# Designing a minibinder for a CDGSH iron-sulfur domain-containing protein

Target, from Alphaproteobacteria: MDEPERPQLNPYQVELVEGKRYAWCACGLSKRQPFCDGSHAGTGFEPVMFTAERTETALLCGCKDTDTPPFCDGSHMLIF

Starting minibinder, 73 residues: LFERLIRALRTPANNDPYLAVQLYGLAIRMPSRRRKRRALRVMRRVARRFRHSSNHRGLLTMIERLRREIANQ

A model of the two together, with the target as the first chain:
């Protein structure tokens, strides 16, 4: 698998909870976007693991093109 | 929509990072250098407000892209 699947262009708005660990789907195949469900197995992609440093509303990349994974950096607005 | 996003984002109580992304999306595609500069000023203010947010790094990336686009016009 050379390119990720793009489940949606716009970022996912999620509520992060301080201290909780998350696994962001980098391959785009997860049935539980934007989070990993194991679908990356055999694709060559791996989830991006992170721990929330604070409780907040955050924007996670949906287009899988972000330069600041797993967080939105506006890359989805450059796809025409 | 552009003016509404500018107005909404100037309000200090606004904590919706998606509005800043929407403003970026409009501004990066607009031909008006003046409107791009207005958006840039607002986004810099928003980035300071969200300096501890997980989205802060992405906001800085958007700001730099917009700055480069203005310079190229």
């Amino acid at each position: 698998m050379d390119e990720p699947e793009r489940p949606q262009l716009n970022p996912y708005q999620v509520e992060l909870v301080e201290g909780k660990r998350y696994a962001w789907c980098a391959c785009g195949l997860s049935k539980r976007q934007p989070f990993c469900d194991g679908s990356h197995a055999g694709t060559g992609f791996e989830p991006v693991m992170f721990t929330a440093e604070r409780t907040e509303t955050a924007l996670l990349c949906g287009c899988k093109d972000t330069d600041t994974p797993p967080f939105c950096d506006g890359s989805h607005m450059l796809i025409f | 929509l552009f003016e509404r996003l500018i107005r909404a984002l100037r309000t200090p109580a606004n904590n919706d990072p998606y509005l800043a992304v929407q403003l970026y999306g409009l501004a990066i595609r607009m031909p008006s250098r003046r409107r791009k500069r207005r958006a840039l000023r607002v986004m810099r203010r928003v980035a300071r407000r969200f300096r501890h947010s997980s989205n802060h790094r992405g906001l800085l990336t958007m700001i730099e892209r917009l700055r480069r686009e203005i310079a190229n016009q």

The site includes a target strand carrying E56 and L59, a loop with acidic D67 and D73, and a short helix bearing M77 and L78. The binder meets it with helix 2, helix 4 and the loop before helix 4.

All structures and binding outcomes here are computed, not measured. Swap positions always refer to the binder.

## Round 1

Problem: M62 rests against target D73 and G74. Does swapping M to Y at position 62 hurt predicted binding?

Solution: Yes, predicted binding suffers badly, and the swap is dropped. No reliable bound arrangement emerges. A rigid ring probably cannot fit where flexible methionine lies against the target loop.

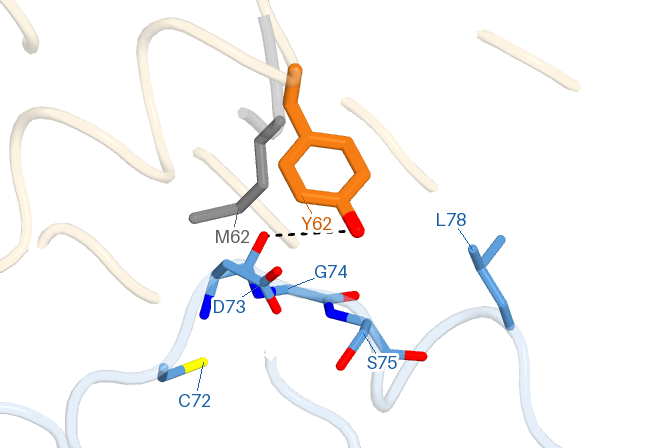
M to Y at position 62, with the old side chain gray, the new one orange, and target residues including D73 and G74 blue. The close-ups each come from a single predicted structure, whose polar contacts are dashed; a bond that most other predictions lack is treated as absent in the text.

## Round 2

Problem: R65 forms salt bridges with target D67 and D73, hydrogen-bonds to S75 and the D73 backbone, and leans on L78. Is R to N at position 65 expected to damage binding?

Solution: It is; modelled binding weakens, so R65 stays. N65 merely grazes target L78. Short, neutral asparagine likely lacks the reach and charge for the acidic loop.

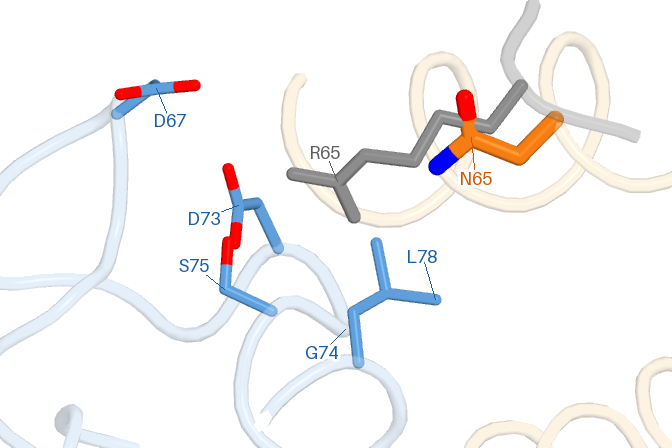
R to N at position 65, beside target D67, D73, S75 and L78.

## Round 3

Problem: G25 brushes target M77, and R29 lies against F80. Is the predicted effect on affinity of G to R at position 25, with R to K at position 29, positive, negative or null?

Solution: Strongly negative in the prediction, and neither swap is kept. The binder cannot be placed with confidence. Crowding near target M77 or poorer packing against F80 could be responsible.

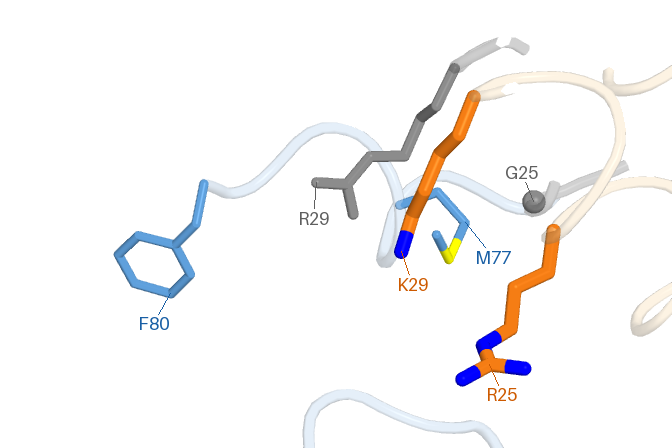
G to R at position 25 and R to K at position 29, near target M77 and F80.

## Round 4

Problem: G58 skims target T68, C72 and D73, while R65 pairs with D67 and D73. How does G to M at position 58, with R to K at position 65, fare against the best design so far?

Solution: It is predicted to fare far worse and is discarded. No dependable complex emerges. Methionine may crowd the loop, and lysine, though positive, may not reproduce arginine's hydrogen bonds.

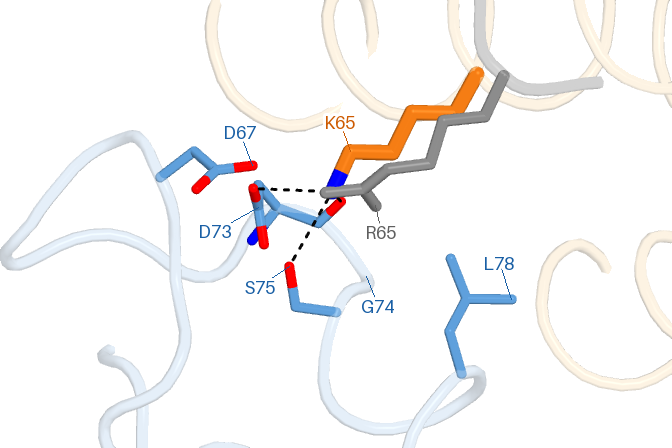
R to K at position 65, with target D67, D73, S75 and L78.

## Round 5

Problem: G58 lightly meets the same target loop, and T61 sits against its D73. Which way does predicted binding move with G to A at position 58 and T to H at position 61?

Solution: Downward: predicted binding deteriorates, and both are dropped. Yet A58 contacts target F71 and D73, H61 hydrogen-bonds to target D67 while touching T68 and D73, and binder I28 reaches target L78. These added contacts do not explain the decline.

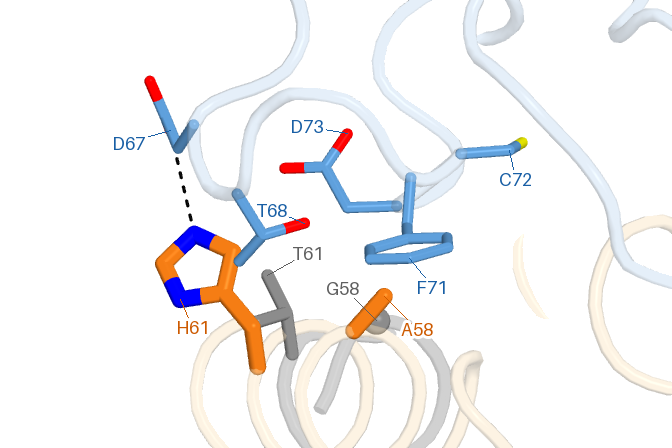
G to A at position 58 and T to H at position 61, among target D67, T68, F71 and D73.

## Round 6

Problem: G25 grazes target M77, and G58 grazes target T68, C72 and D73. Is G to M at position 25, with G to V at position 58, predicted to be affinity-enhancing, affinity-reducing or affinity-neutral?

Solution: Sharply affinity-reducing, as modelled, so the starting design stands. The binder finds no convincing placement. One or both glycines may sit where a larger side chain has little room.

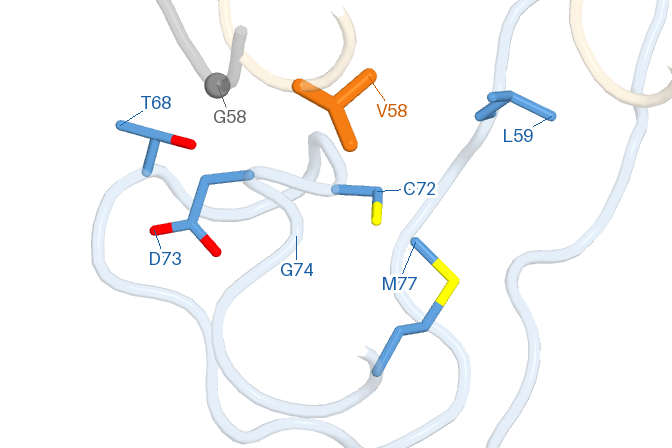
G to V at position 58, near target T68, C72 and D73.

## Round 7

Problem: M62 lies against target D73 and G74. Does M to H at position 62 hurt predicted binding?

Solution: Yes, predicted binding suffers greatly, and M62 stays. As with tyrosine, the bound arrangement is uncertain, suggesting that this spot suits a slender, nonpolar chain better than a ring.

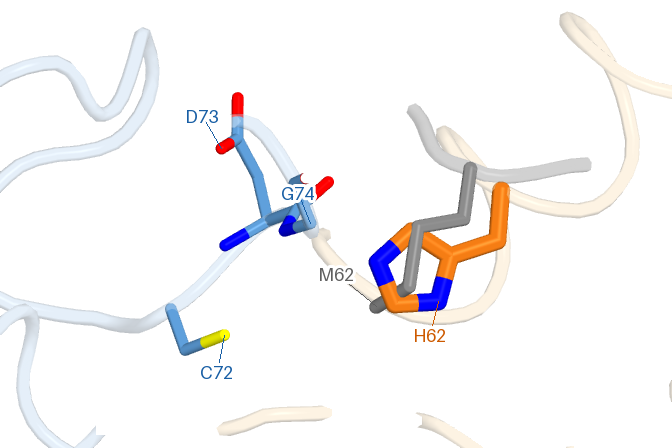
M to H at position 62, beside target C72, D73 and G74.

## Round 8

Problem: H52, in the binder's loop, hydrogen-bonds through its backbone to target R54. Is H to K at position 52 expected to damage binding?

Solution: It isn't; computed binding is about the same, and H52 is retained. K52 keeps the bond and adds packing against target R54. A backbone bond plausibly depends little on the side chain.

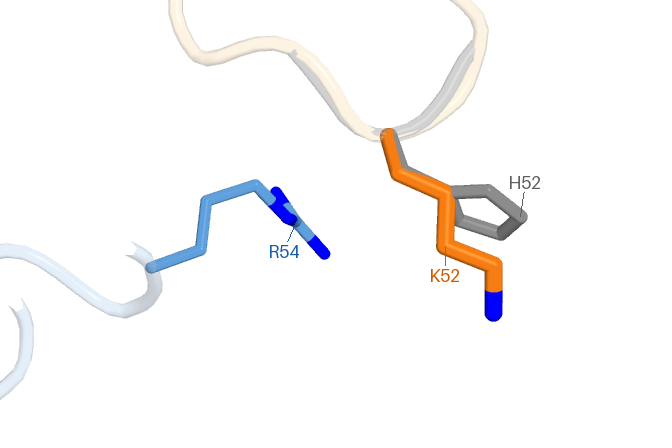
H to K at position 52, next to target R54.

## Round 9

Problem: P17 rests on target L59, and T61 on target D73. Is the predicted effect on affinity of P to A at position 17, with T to V at position 61, positive, negative or null?

Solution: Positive in the prediction, making this the best design so far. A17 only brushes target L59, V61 keeps the D73 contact, and binder I28 gains packing against target L78. Alanine generally suits helices, and valine is a nonpolar match for threonine's shape, but neither swap can be credited alone.

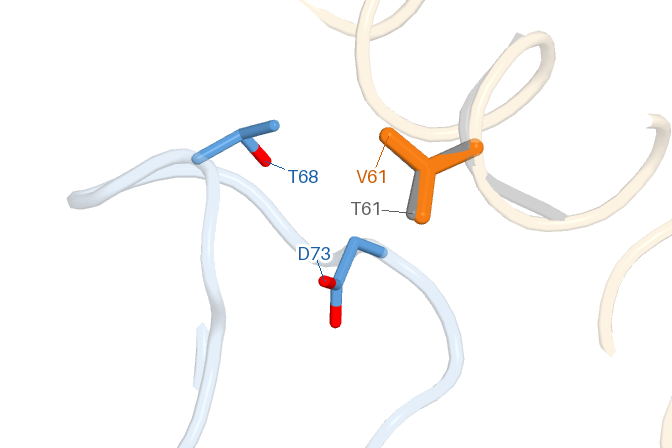
T to V at position 61, with target T68 and D73.

## Round 10

Problem: Y24, on helix 2, covers target G74 and M77. How does Y to L at position 24 fare against the best design so far?

Solution: It is predicted to fare worse, so Y24 stays. L24 makes no lasting contact. Some contacts appear elsewhere, but others vanish, including binder R65's salt bridge to target D67. The longer aromatic side chain probably helps seat the binder.

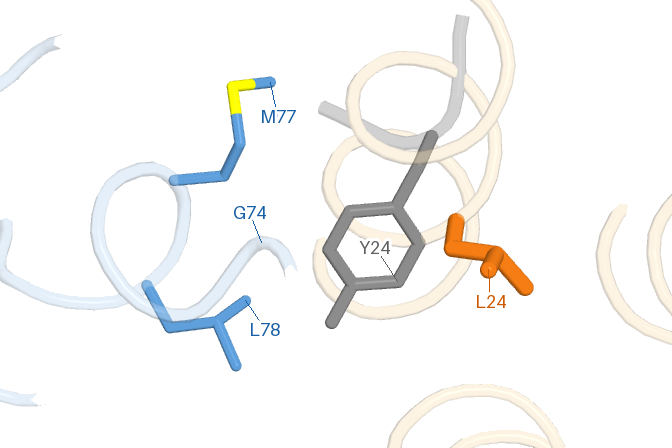
Y to L at position 24, near target G74, M77 and L78.

## Round 11

Problem: L26, on helix 2, has no persistent target contact. Which way, if any, does predicted binding move with L to M at position 26?

Solution: No clear change is predicted, and the swap is left out. M26 also stays off the target, which likely makes this exchange of hydrophobic residues unimportant.

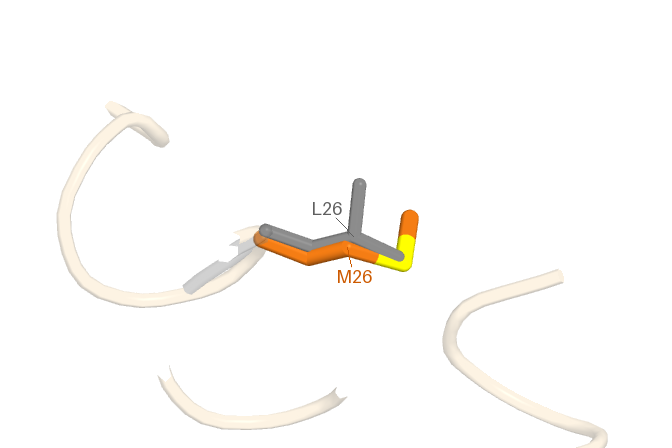
L to M at position 26, with no target residue close enough to draw.

## Round 12

Problem: G25 skims target M77, and R65 engages target D67, D73, S75 and L78. Is G to E at position 25, with R to Q at position 65, predicted to enhance affinity, reduce it or leave it alone?

Solution: Predicted affinity is reduced, and both are dropped. E25 hydrogen-bonds to target H76 and packs against H76 and M77, while Q65 hardly reaches target L78. Given round 2, losing arginine's network is the likely cost, though glutamate may contribute.

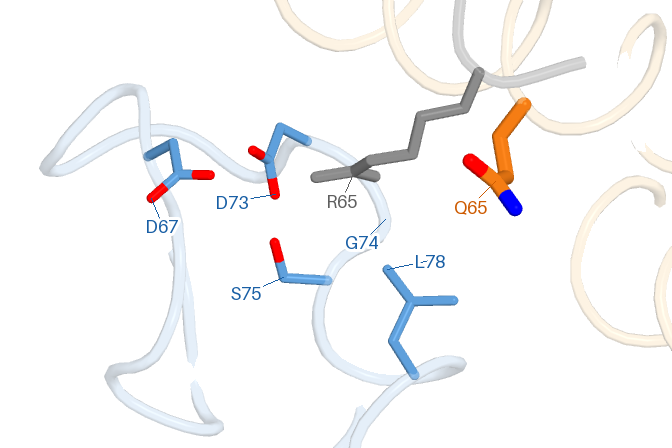
R to Q at position 65, beside target D67, D73, S75 and L78.

## Round 13

Problem: Y18 leans on target L59, while S54 hydrogen-bonds to target E56 through backbone and side chain and touches F71. Does Y to V at position 18, with S to I at position 54, hurt predicted binding?

Solution: Yes, predicted binding suffers, and neither is kept. V18 contacts target Q13 and L59. I54 nestles among target L16, F50, E56, A58 and F71, retaining only the backbone bond. Losing the ring or serine's hydroxyl may outweigh this packing, as may the loss of binder V21's contact with target C72 and I28's with target L78.

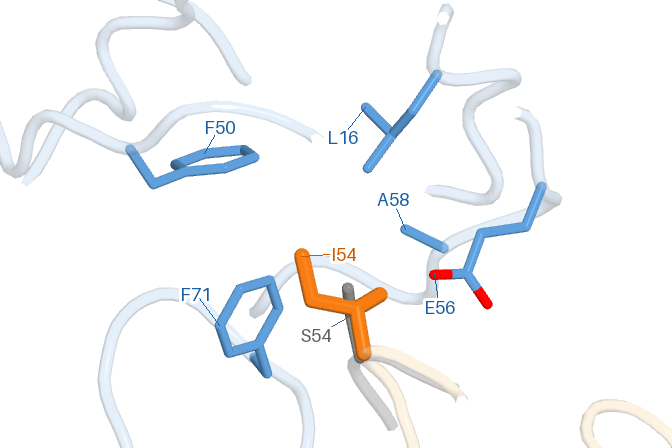
S to I at position 54, among target L16, F50, E56, A58 and F71.

## Round 14

Problem: Y18 contacts target L59, and M62 contacts target D73 and G74. How does Y to D at position 18, with M to V at position 62, fare against the best design so far?

Solution: It is predicted to fare far worse and is discarded. No trustworthy placement emerges. A charge beside target L59 may be unfavorable, and branched valine may fit poorly in methionine's place.

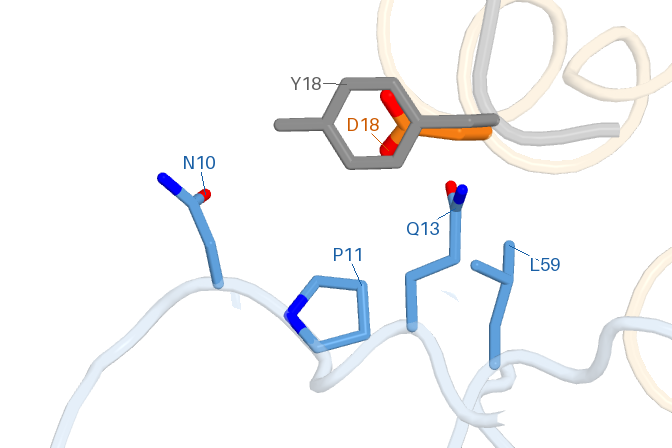
Y to D at position 18, laid onto the earlier design's pose, near target N10, P11, Q13 and L59.

## Round 15

Problem: D16, on helix 2, has no lasting target contact. Which way, if any, does predicted binding move with D to H at position 16?

Solution: Upward: predicted binding improves, and the swap is carried forward. H16 also makes no consistent contact. Binder A17 now settles against target L59, while Y18 leaves it and I28 leaves target L78. The contacts do not clearly explain the gain; removing a negative charge may help indirectly.

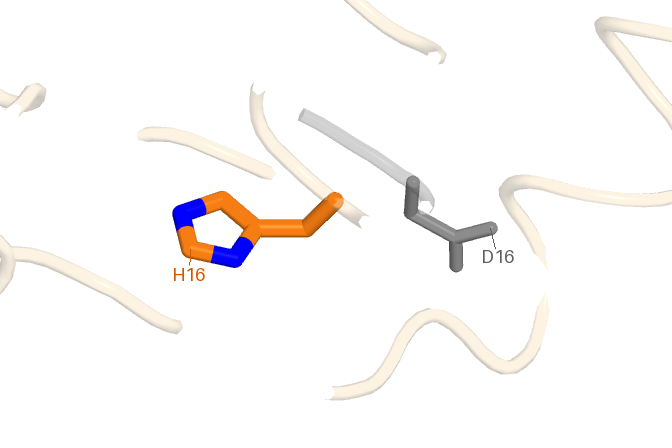
D to H at position 16, with no target residue close enough to draw.

## Round 16

Problem: H52 now only brushes target R54, while S54 bonds to target E56 and touches F71. Is H to N at position 52, with S to I at position 54, predicted to be affinity-enhancing, affinity-reducing or affinity-neutral?

Solution: Roughly affinity-neutral, as modelled, so neither is adopted. N52 packs against target R54 and makes a backbone hydrogen bond to it. I54 again reaches target L16, F50 and A58. This hints that position 18 caused the decline in round 13, although the accompanying swaps differ.

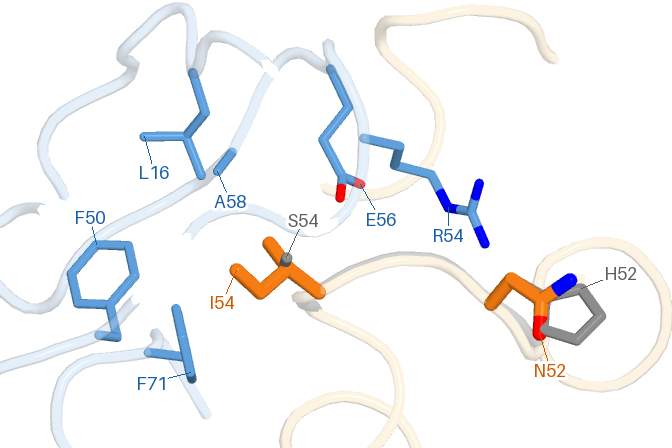
H to N at position 52 and S to I at position 54, with target L16, F50, R54, E56, A58 and F71.

## The final design

The overall best carries D to H at position 16, P to A at position 17 and T to V at position 61. It is predicted to bind far better than the start, with a confidently modelled interface.

Final sequence: LFERLIRALRTPANNHAYLAVQLYGLAIRMPSRRRKRRALRVMRRVARRFRHSSNHRGLLVMIERLRREIANQ

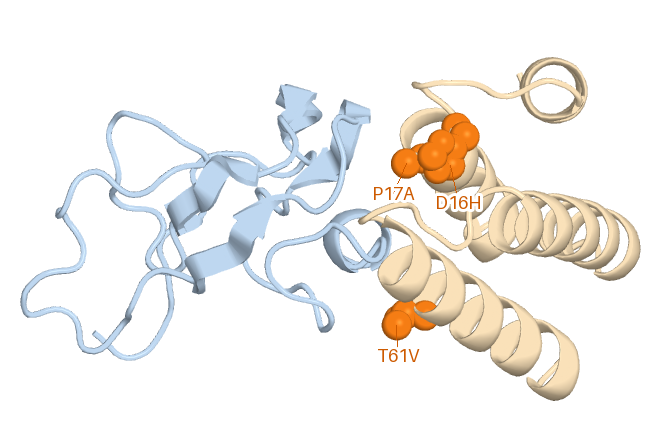
The whole final complex, with the target pale blue, the binder pale orange and side chains that differ from the start as orange spheres.

## What this target wants

The predictions favor arginine at position 65 for target D67, D73 and S75, flexible methionine at 62 against target D73 and G74, and tyrosine at 24 over target G74 and M77. Single swaps support each choice.

Binder N55 and R29 also carry the modelled interface, bonding to the target backbone at L59 and M77 respectively, though neither is tested alone. Position 54 keeps its backbone bond to target E56 as either serine or isoleucine. The predictions also favor alanine at 17 together with valine at 61, and histidine over aspartate at 16.

They argue against rings at 62, shorter neutral residues at 65 and leucine at 24. Enlarging G25 or G58, or replacing Y18, also looks risky, although that evidence comes only from paired swaps.